# Shaping a nanobody against an anti-sigma factor antagonist

The target, an anti-sigma factor antagonist from Nitrospira sp.: MVIETIDQGNGTIVLSFNGRCDFKARHAYQVALDQAFQKNPKLVIMDFAHVSYIDSAGLGLISLSHKKFSEKAMRLVIAAPSDPVKQILNLANMGKHVPICDSIAAAGQTAIPPR

The starting nanobody: QVQLVESGGGLVQAGDSLRLSCAASGRTSSLGSMAWFRQAPGKEREFVAAIALDVEVRYYADSVRGRFTISKDNAKNTVNLRMNSLKSEDTAIYYCAAPRPGKDLFSKRPSDYDYWGQGTQVTVSS

Predicted starting complex, target first:
Amino acid sequence: MVIETIDQGNGTIVLSFNGRCDFKARHAYQVALDQAFQKNPKLVIMDFAHVSYIDSAGLGLISLSHKKFSEKAMRLVIAAPSDPVKQILNLANMGKHVPICDSIAAAGQTAIPPR
Amino acid sequence: QVQLVESGGGLVQAGDSLRLSCAASGRTSSLGSMAWFRQAPGKEREFVAAIALDVEVRYYADSVRGRFTISKDNAKNTVNLRMNSLKSEDTAIYYCAAPRPGKDLFSKRPSDYDYWGQGTQVTVSS
């Protein structure tokens, strides 16, 4: 898992994930999310355009981030997952807690996906 | 004690690419991250990019997104900055920096960094 962070300077941070969102991604994920959290953002967009795989370990990481961010009124959004990854996110009902958008642009406009 | 030495600066034309390197020596095993800053004439030091040394996490200023790439070679204790599509506004002295262990890995504030190189000049002419 490779994670690249862009701080847009407007209260929005974009995290671009590349690779597999599984147990091996835990340390990179934790570093990236902890660093984003410490910046006190209004919105963090998790760009999943290049995420090739997600499992229960990856879902667990996202769920923990959601809990931490919601306690501070910080918004966390997933953008642009592939169809296979989106299906797994939907089966886990992740969208109920972490909005899932089709693009980074859509995530930046609403922070909550349209129903 | 950690020593940082930058290299790879020079004069290039707008649109060119350039690769900077930062060599770390001394007690480097305790470092959690390394960063690049730059200082243009008459301006304050500006954060450019940072990389975690123990995981594949990179952090970029928005102004260099898609043009600059930070990478590491842990075997050589080096961090590199590949700069593509250079513009005249990229002209600056580029500094390598590292925080002490336990500090914020990706701070944009120069005051949060404890170790600094002496800098390497990058000049981009039109």

The site spans a target strand, Val2 to Asp7, and a helix face, His27 to Lys39. The nanobody meets it with CDR2, the adjoining framework and CDR3. Numbering is sequential along each chain and follows no antibody scheme.

All structures and binding effects here are computed, and none has been tested experimentally. Each design is made from and compared with the parent, the best design so far.

## 1. D104Y and K108P

Problem: In CDR3, Asp104 forms a salt bridge with target Lys39, and Lys108 with target Asp7. What follows when they become tyrosine and proline?

Solution: Predicted affinity decreases sharply, and the parent stays. No reliable pose emerges. Both charges are gone and proline may distort the loop, but these effects cannot be separated.

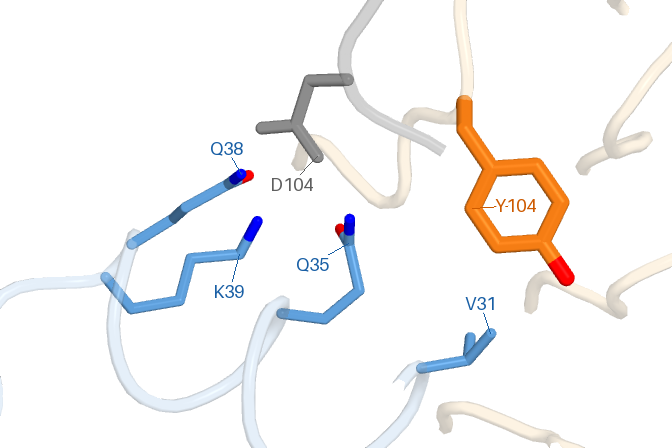
D104Y laid onto the parent's pose, with the old side chain gray, the new one orange, and target Val31, Gln35, Gln38 and Lys39 blue. Throughout, dashed lines are the polar contacts of just the one model drawn; the text goes by what most predictions agree on, which may be fewer bonds.

## 2. R58K and D104L

Problem: CDR2's Arg58 makes backbone hydrogen bonds with target Ile3 and Thr5 and a salt bridge with target Glu4. What if it becomes lysine while leucine replaces Asp104, the partner of target Lys39?

Solution: The pair brings a large decrease in predicted affinity and is dropped. The nanobody's placement is uncertain. Lysine keeps its position's charge whereas leucine does not, which makes D104L the likelier cause.

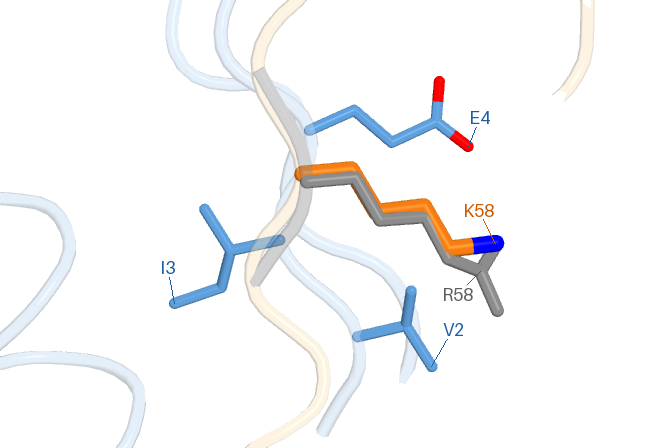
R58K beside target Val2, Ile3 and Glu4.

## 3. V55W and Y59H

Problem: In CDR2, Val55 rests against target His27, Ala28 and Val31. Tyr59 touches target Thr5, Asp7 and Lys39, hydrogen bonding to the aspartate. How do tryptophan at 55 and histidine at 59 fare?

Solution: Predicted affinity decreases steeply, so neither is kept. With no dependable pose, we can only suppose that tryptophan crowds the helix or that histidine falls short of tyrosine's reach.

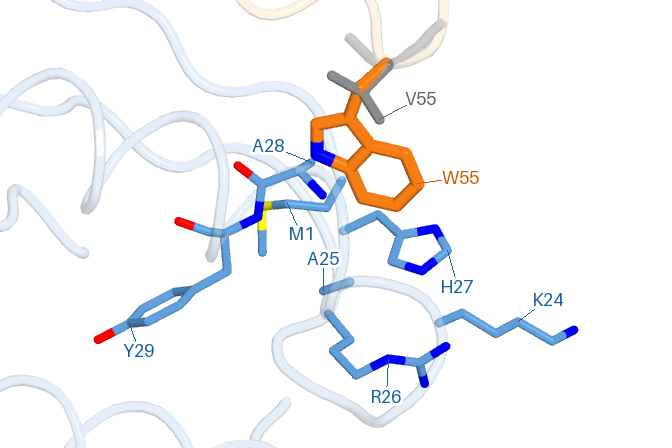
V55W laid onto the parent's pose, near target Met1 and Lys24 through Tyr29.

## 4. V55I and Y59W

Problem: Suppose nanobody Val55, on the target helix, grows only to isoleucine, while Tyr59, over the target strand, becomes tryptophan. What does the added bulk do?

Solution: Predicted affinity decreases greatly, and the parent stands. Trp59 reaches further, to target Ile13, Gln35 and Ala36, but lacks the hydrogen bond to Asp7. Ile55 loses target Ala28, nanobody Val57 loses target Val31, and nanobody Leu105 loses target Gln35. The larger side chains may together disturb the fit against the helix.

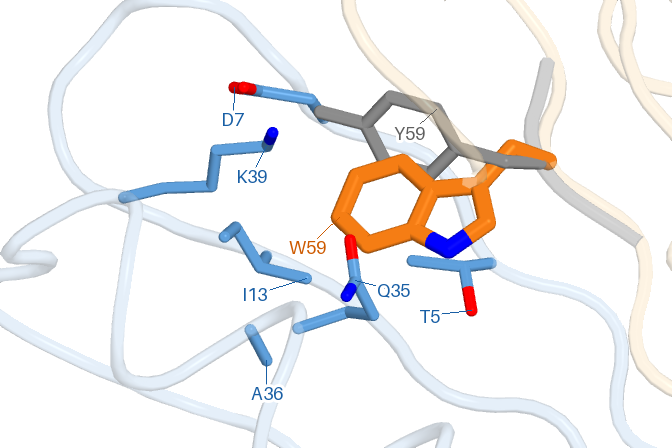
Y59W among target Thr5, Asp7, Ile13, Gln35, Ala36 and Lys39.

## 5. R58K

Problem: Nanobody Arg58 pairs with the target strand and forms a salt bridge with its Glu4. What does lysine do on its own?

Solution: Predicted affinity is essentially unchanged, and the parent keeps arginine. Lys58 retains the backbone pairing and still touches Glu4, though the salt bridge goes, as does the contact of framework Asp62 with target Gln8. That bridge appears dispensable, which adds to the suspicion of D104L in design 2.

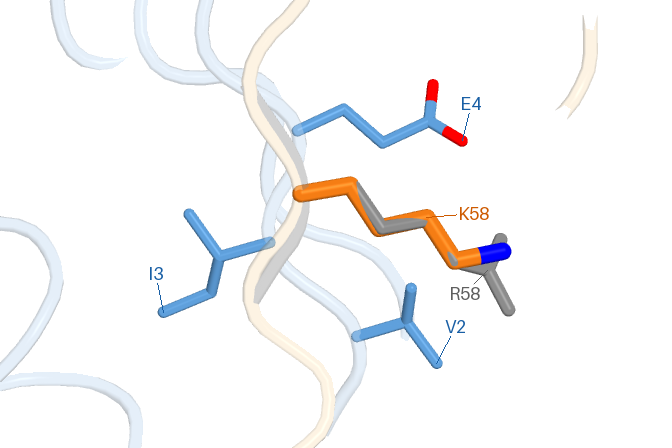
R58K with target Val2, Ile3 and Glu4.

## 6. V57W and R58M

Problem: CDR2's Val57 nestles against target Ala28, Val31 and Ala32, while Arg58 lies along target Glu4. What comes of tryptophan at 57 and methionine at 58?

Solution: Both are discarded after a steep decrease in predicted affinity. The complex cannot be modelled with confidence. Tryptophan plausibly overfills the space beside the helix, although methionine may contribute.

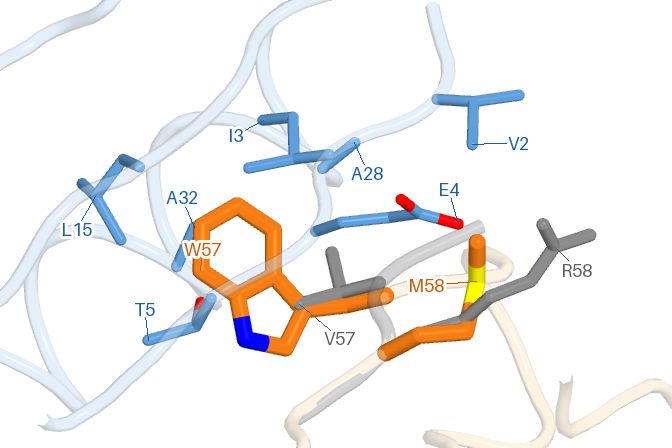
V57W and R58M laid onto the parent's pose, with target Val2 through Thr5, Leu15, Ala28 and Ala32.

## 7. D104Q

Problem: Nanobody Asp104 pairs its charge with target Lys39. How does glutamine, polar but neutral, compare?

Solution: Predicted affinity decreases, so aspartate stays. Gln104 only grazes target Gln35, Gln38 and Lys39, and nanobody Asp62 loses target Gln8. Polarity alone seems a poor substitute for a negative charge.

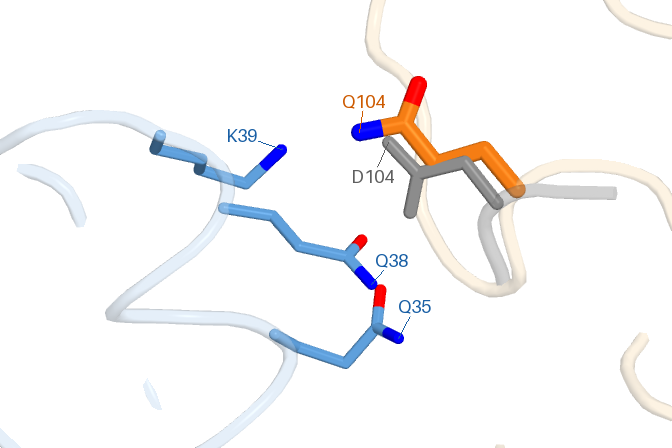
D104Q near target Gln35, Gln38 and Lys39.

## 8. V55L and Y59H

Problem: Leucine replaces nanobody Val55 against target His27, Ala28 and Val31, and histidine replaces Tyr59, the hydrogen-bond partner of target Asp7. What do you expect?

Solution: Predicted affinity decreases sharply, leaving the parent in place. No trustworthy pose is available to explain it. Y59H is shared with design 3, but both designs also enlarge residue 55, so either position could be responsible.

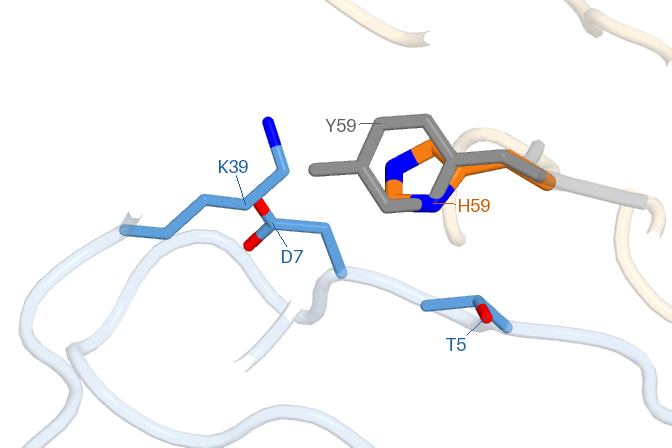
Y59H beside target Thr5, Asp7 and Lys39.

## 9. F106V and S107D

Problem: CDR3's Phe106 leans on target Gln35, and its backbone hydrogen bonds to target Gln35 and Lys39. Neighbouring Ser107 just brushes that lysine. What happens with valine at 106 and aspartate at 107?

Solution: A large decrease in predicted affinity rules out the pair, and the binding pose is unresolved. Aspartate near a lysine might look attractive, but the new charge or the missing ring could unsettle the loop.

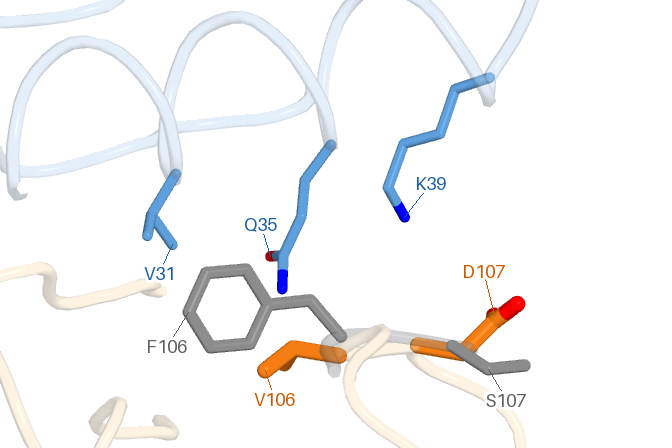
F106V and S107D with target Val31, Gln35 and Lys39.

## 10. F106L

Problem: Leucine keeps nanobody residue 106 hydrophobic while removing the ring that lies against target Gln35. Which way does the prediction move?

Solution: Predicted affinity decreases, and phenylalanine remains. Leu106 keeps the same contacts, yet nanobody Asp104 loses its salt bridge, Leu105 loses target Gln35, and Asp62 loses target Gln8. The ring may help hold its neighbours in position.

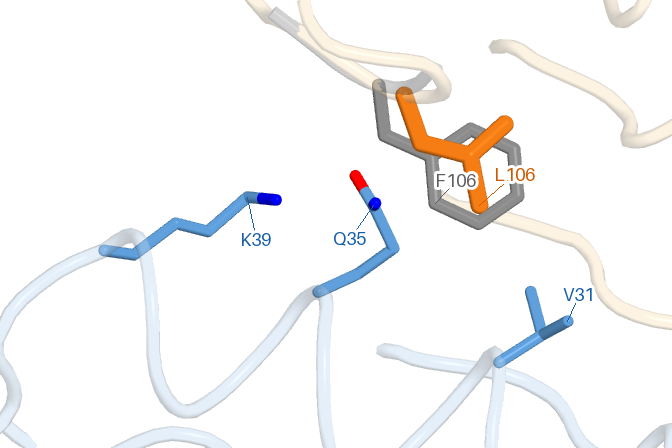
F106L near target Val31, Gln35 and Lys39.

## 11. E56D

Problem: CDR2's Glu56 touches target Val2 and bonds backbone to backbone with target Ile3. What is the effect of the same charge on a shorter side chain?

Solution: Predicted affinity increases, and this design becomes the parent. Asp56 keeps those contacts, while nanobody Arg58 now touches target Val2 and framework Tyr60 hydrogen bonds to target Glu4. The shorter side chain perhaps lets the paired strands settle together better.

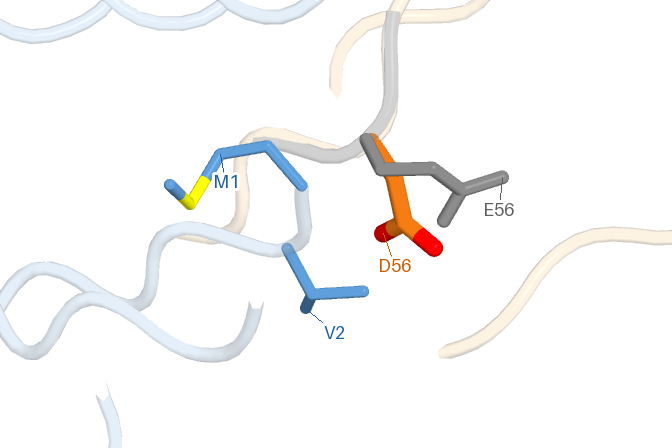
E56D beside target Met1 and Val2.

## 12. D104A

Problem: With E56D in place, nanobody Asp104 still forms its salt bridge with target Lys39. What if it is trimmed to alanine?

Solution: The result is a decrease in predicted affinity, and the mutation is set aside. Ala104 makes no lasting target contact, and nanobody Lys108 loses its salt bridge with target Asp7. As with glutamine, the missing charge is the likely cause.

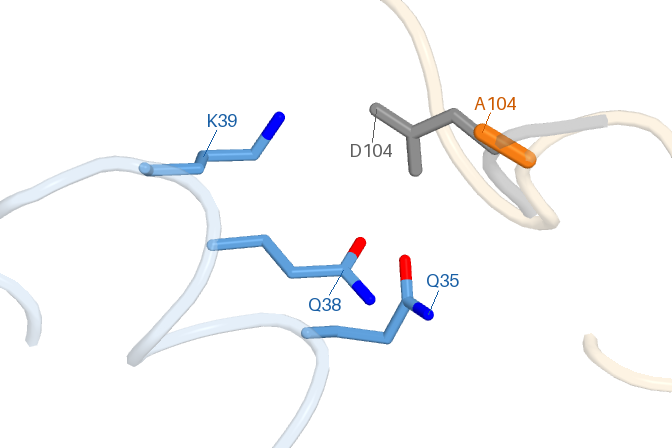
D104A with target Gln35, Gln38 and Lys39.

## 13. V57I and R58T

Problem: Nanobody Val57 contacts target Ala28, Val31 and Ala32, and Arg58's side chain covers target Val2 and Glu4. How do isoleucine at 57 and threonine at 58 perform?

Solution: Predicted affinity decreases greatly, and the parent is retained. No convincing pose is found. Even one extra carbon at 57 may be too much, though threonine's share is unknown.

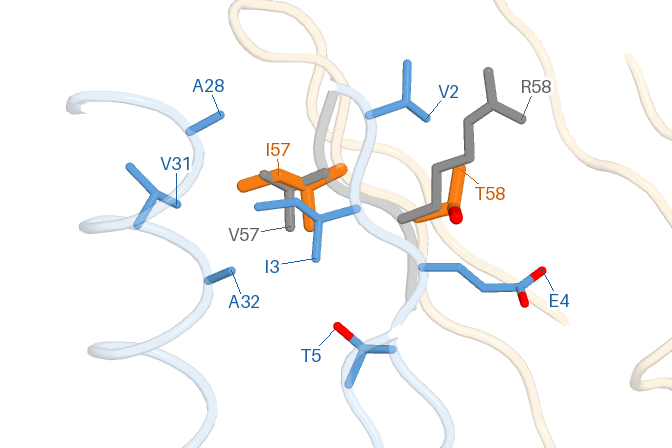
V57I and R58T with target Val2 through Thr5, Ala28, Val31 and Ala32.

## 14. D54H and R58S

Problem: CDR2's Asp54 scarcely reaches target His27, whereas Arg58 engages the target strand through both backbone and side chain. What do histidine at 54 and serine at 58 change?

Solution: Predicted affinity holds about level, and neither is adopted. His54 has no stable contact, and Ser58 keeps only the backbone bonds. Nanobody Tyr60 loses its hydrogen bond to target Glu4, but it and Asp62 gain backbone bonds to target Asp7, which may compensate. Position 58 seems to work mainly through its backbone, pointing tentatively to position 57 in designs 6 and 13.

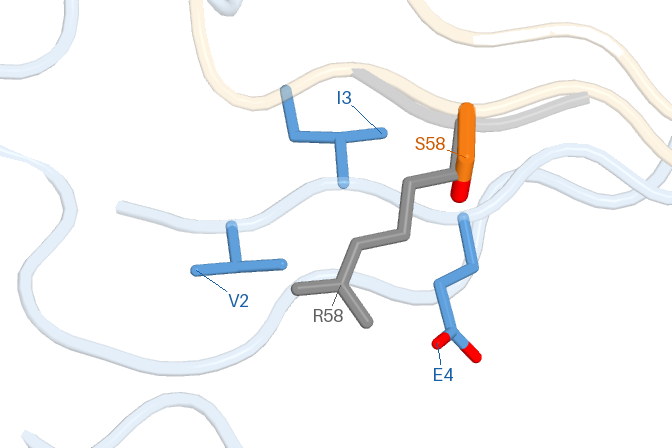
R58S beside target Val2, Ile3 and Glu4.

## 15. Y59F and F106W

Problem: In this parent, Tyr59 touches target Thr5 and Asp7, hydrogen bonding to the latter. Phe106 rests on target Gln35, with a backbone bond to target Lys39. What if 59 loses its hydroxyl and 106 becomes tryptophan?

Solution: Predicted affinity increases, and both mutations are kept. Phe59 lies against target Thr5 and Gln35. Trp106 spreads over target Thr5, Asp7 and Lys39, with backbone bonds to Gln35 and Lys39. Nanobody Arg58 loses its salt bridge and a hydrogen bond to target Thr5 but stays paired with the strand, and Tyr60 loses its bond to target Glu4. Broader aromatic packing may outweigh these losses, though neither mutation can be credited alone.

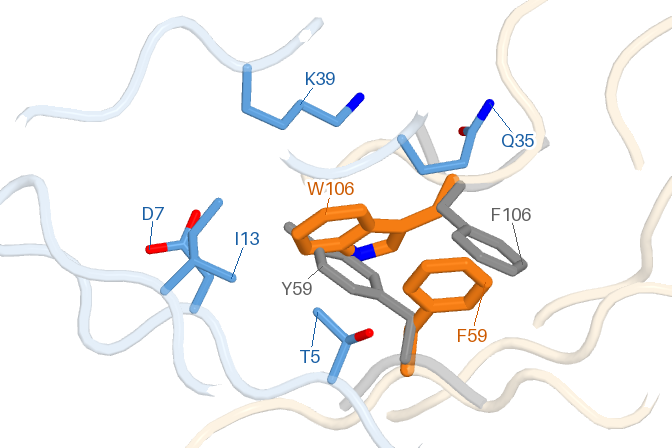
Y59F and F106W among target Thr5, Asp7, Ile13, Gln35 and Lys39.

## What the target wants

The best design carries E56D, Y59F and F106W, with a confidently modelled interface and a large increase in predicted affinity over the start.

Its sequence: QVQLVESGGGLVQAGDSLRLSCAASGRTSSLGSMAWFRQAPGKEREFVAAIALDVDVRFYADSVRGRFTISKDNAKNTVNLRMNSLKSEDTAIYYCAAPRPGKDLWSKRPSDYDYWGQGTQVTVSS

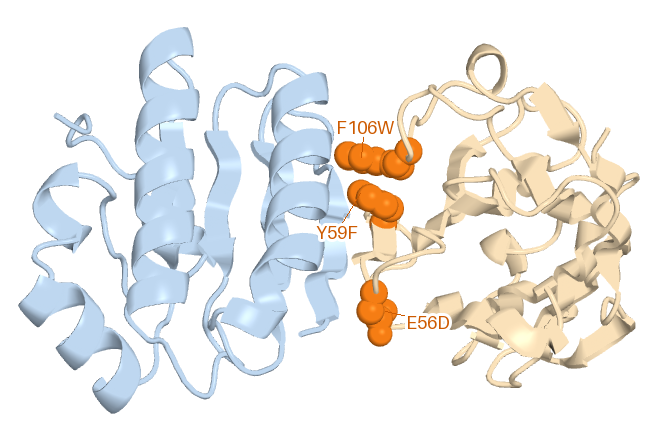
The final complex, with the target pale blue, the nanobody pale orange, and side chains that differ from the start as orange spheres.

The predictions favor a binder whose residues 56, 58 and 60 pair their backbones with the target strand. Aspartate is preferred to glutamate at 56, while the side chain at 58 has some freedom. Against the helix, they favor compact valines at 55 and 57. Every design that enlarges either fares much worse, though always alongside another mutation.

In CDR3, they favor a negative charge at 104 facing target Lys39 and a large aromatic at 106, best as tryptophan together with Phe59. The best design also keeps Lys108 opposite target Asp7. The changes to avoid, by these predictions, are neutralizing 104, shrinking 106 to an aliphatic residue, and probably adding bulk at 55 or 57.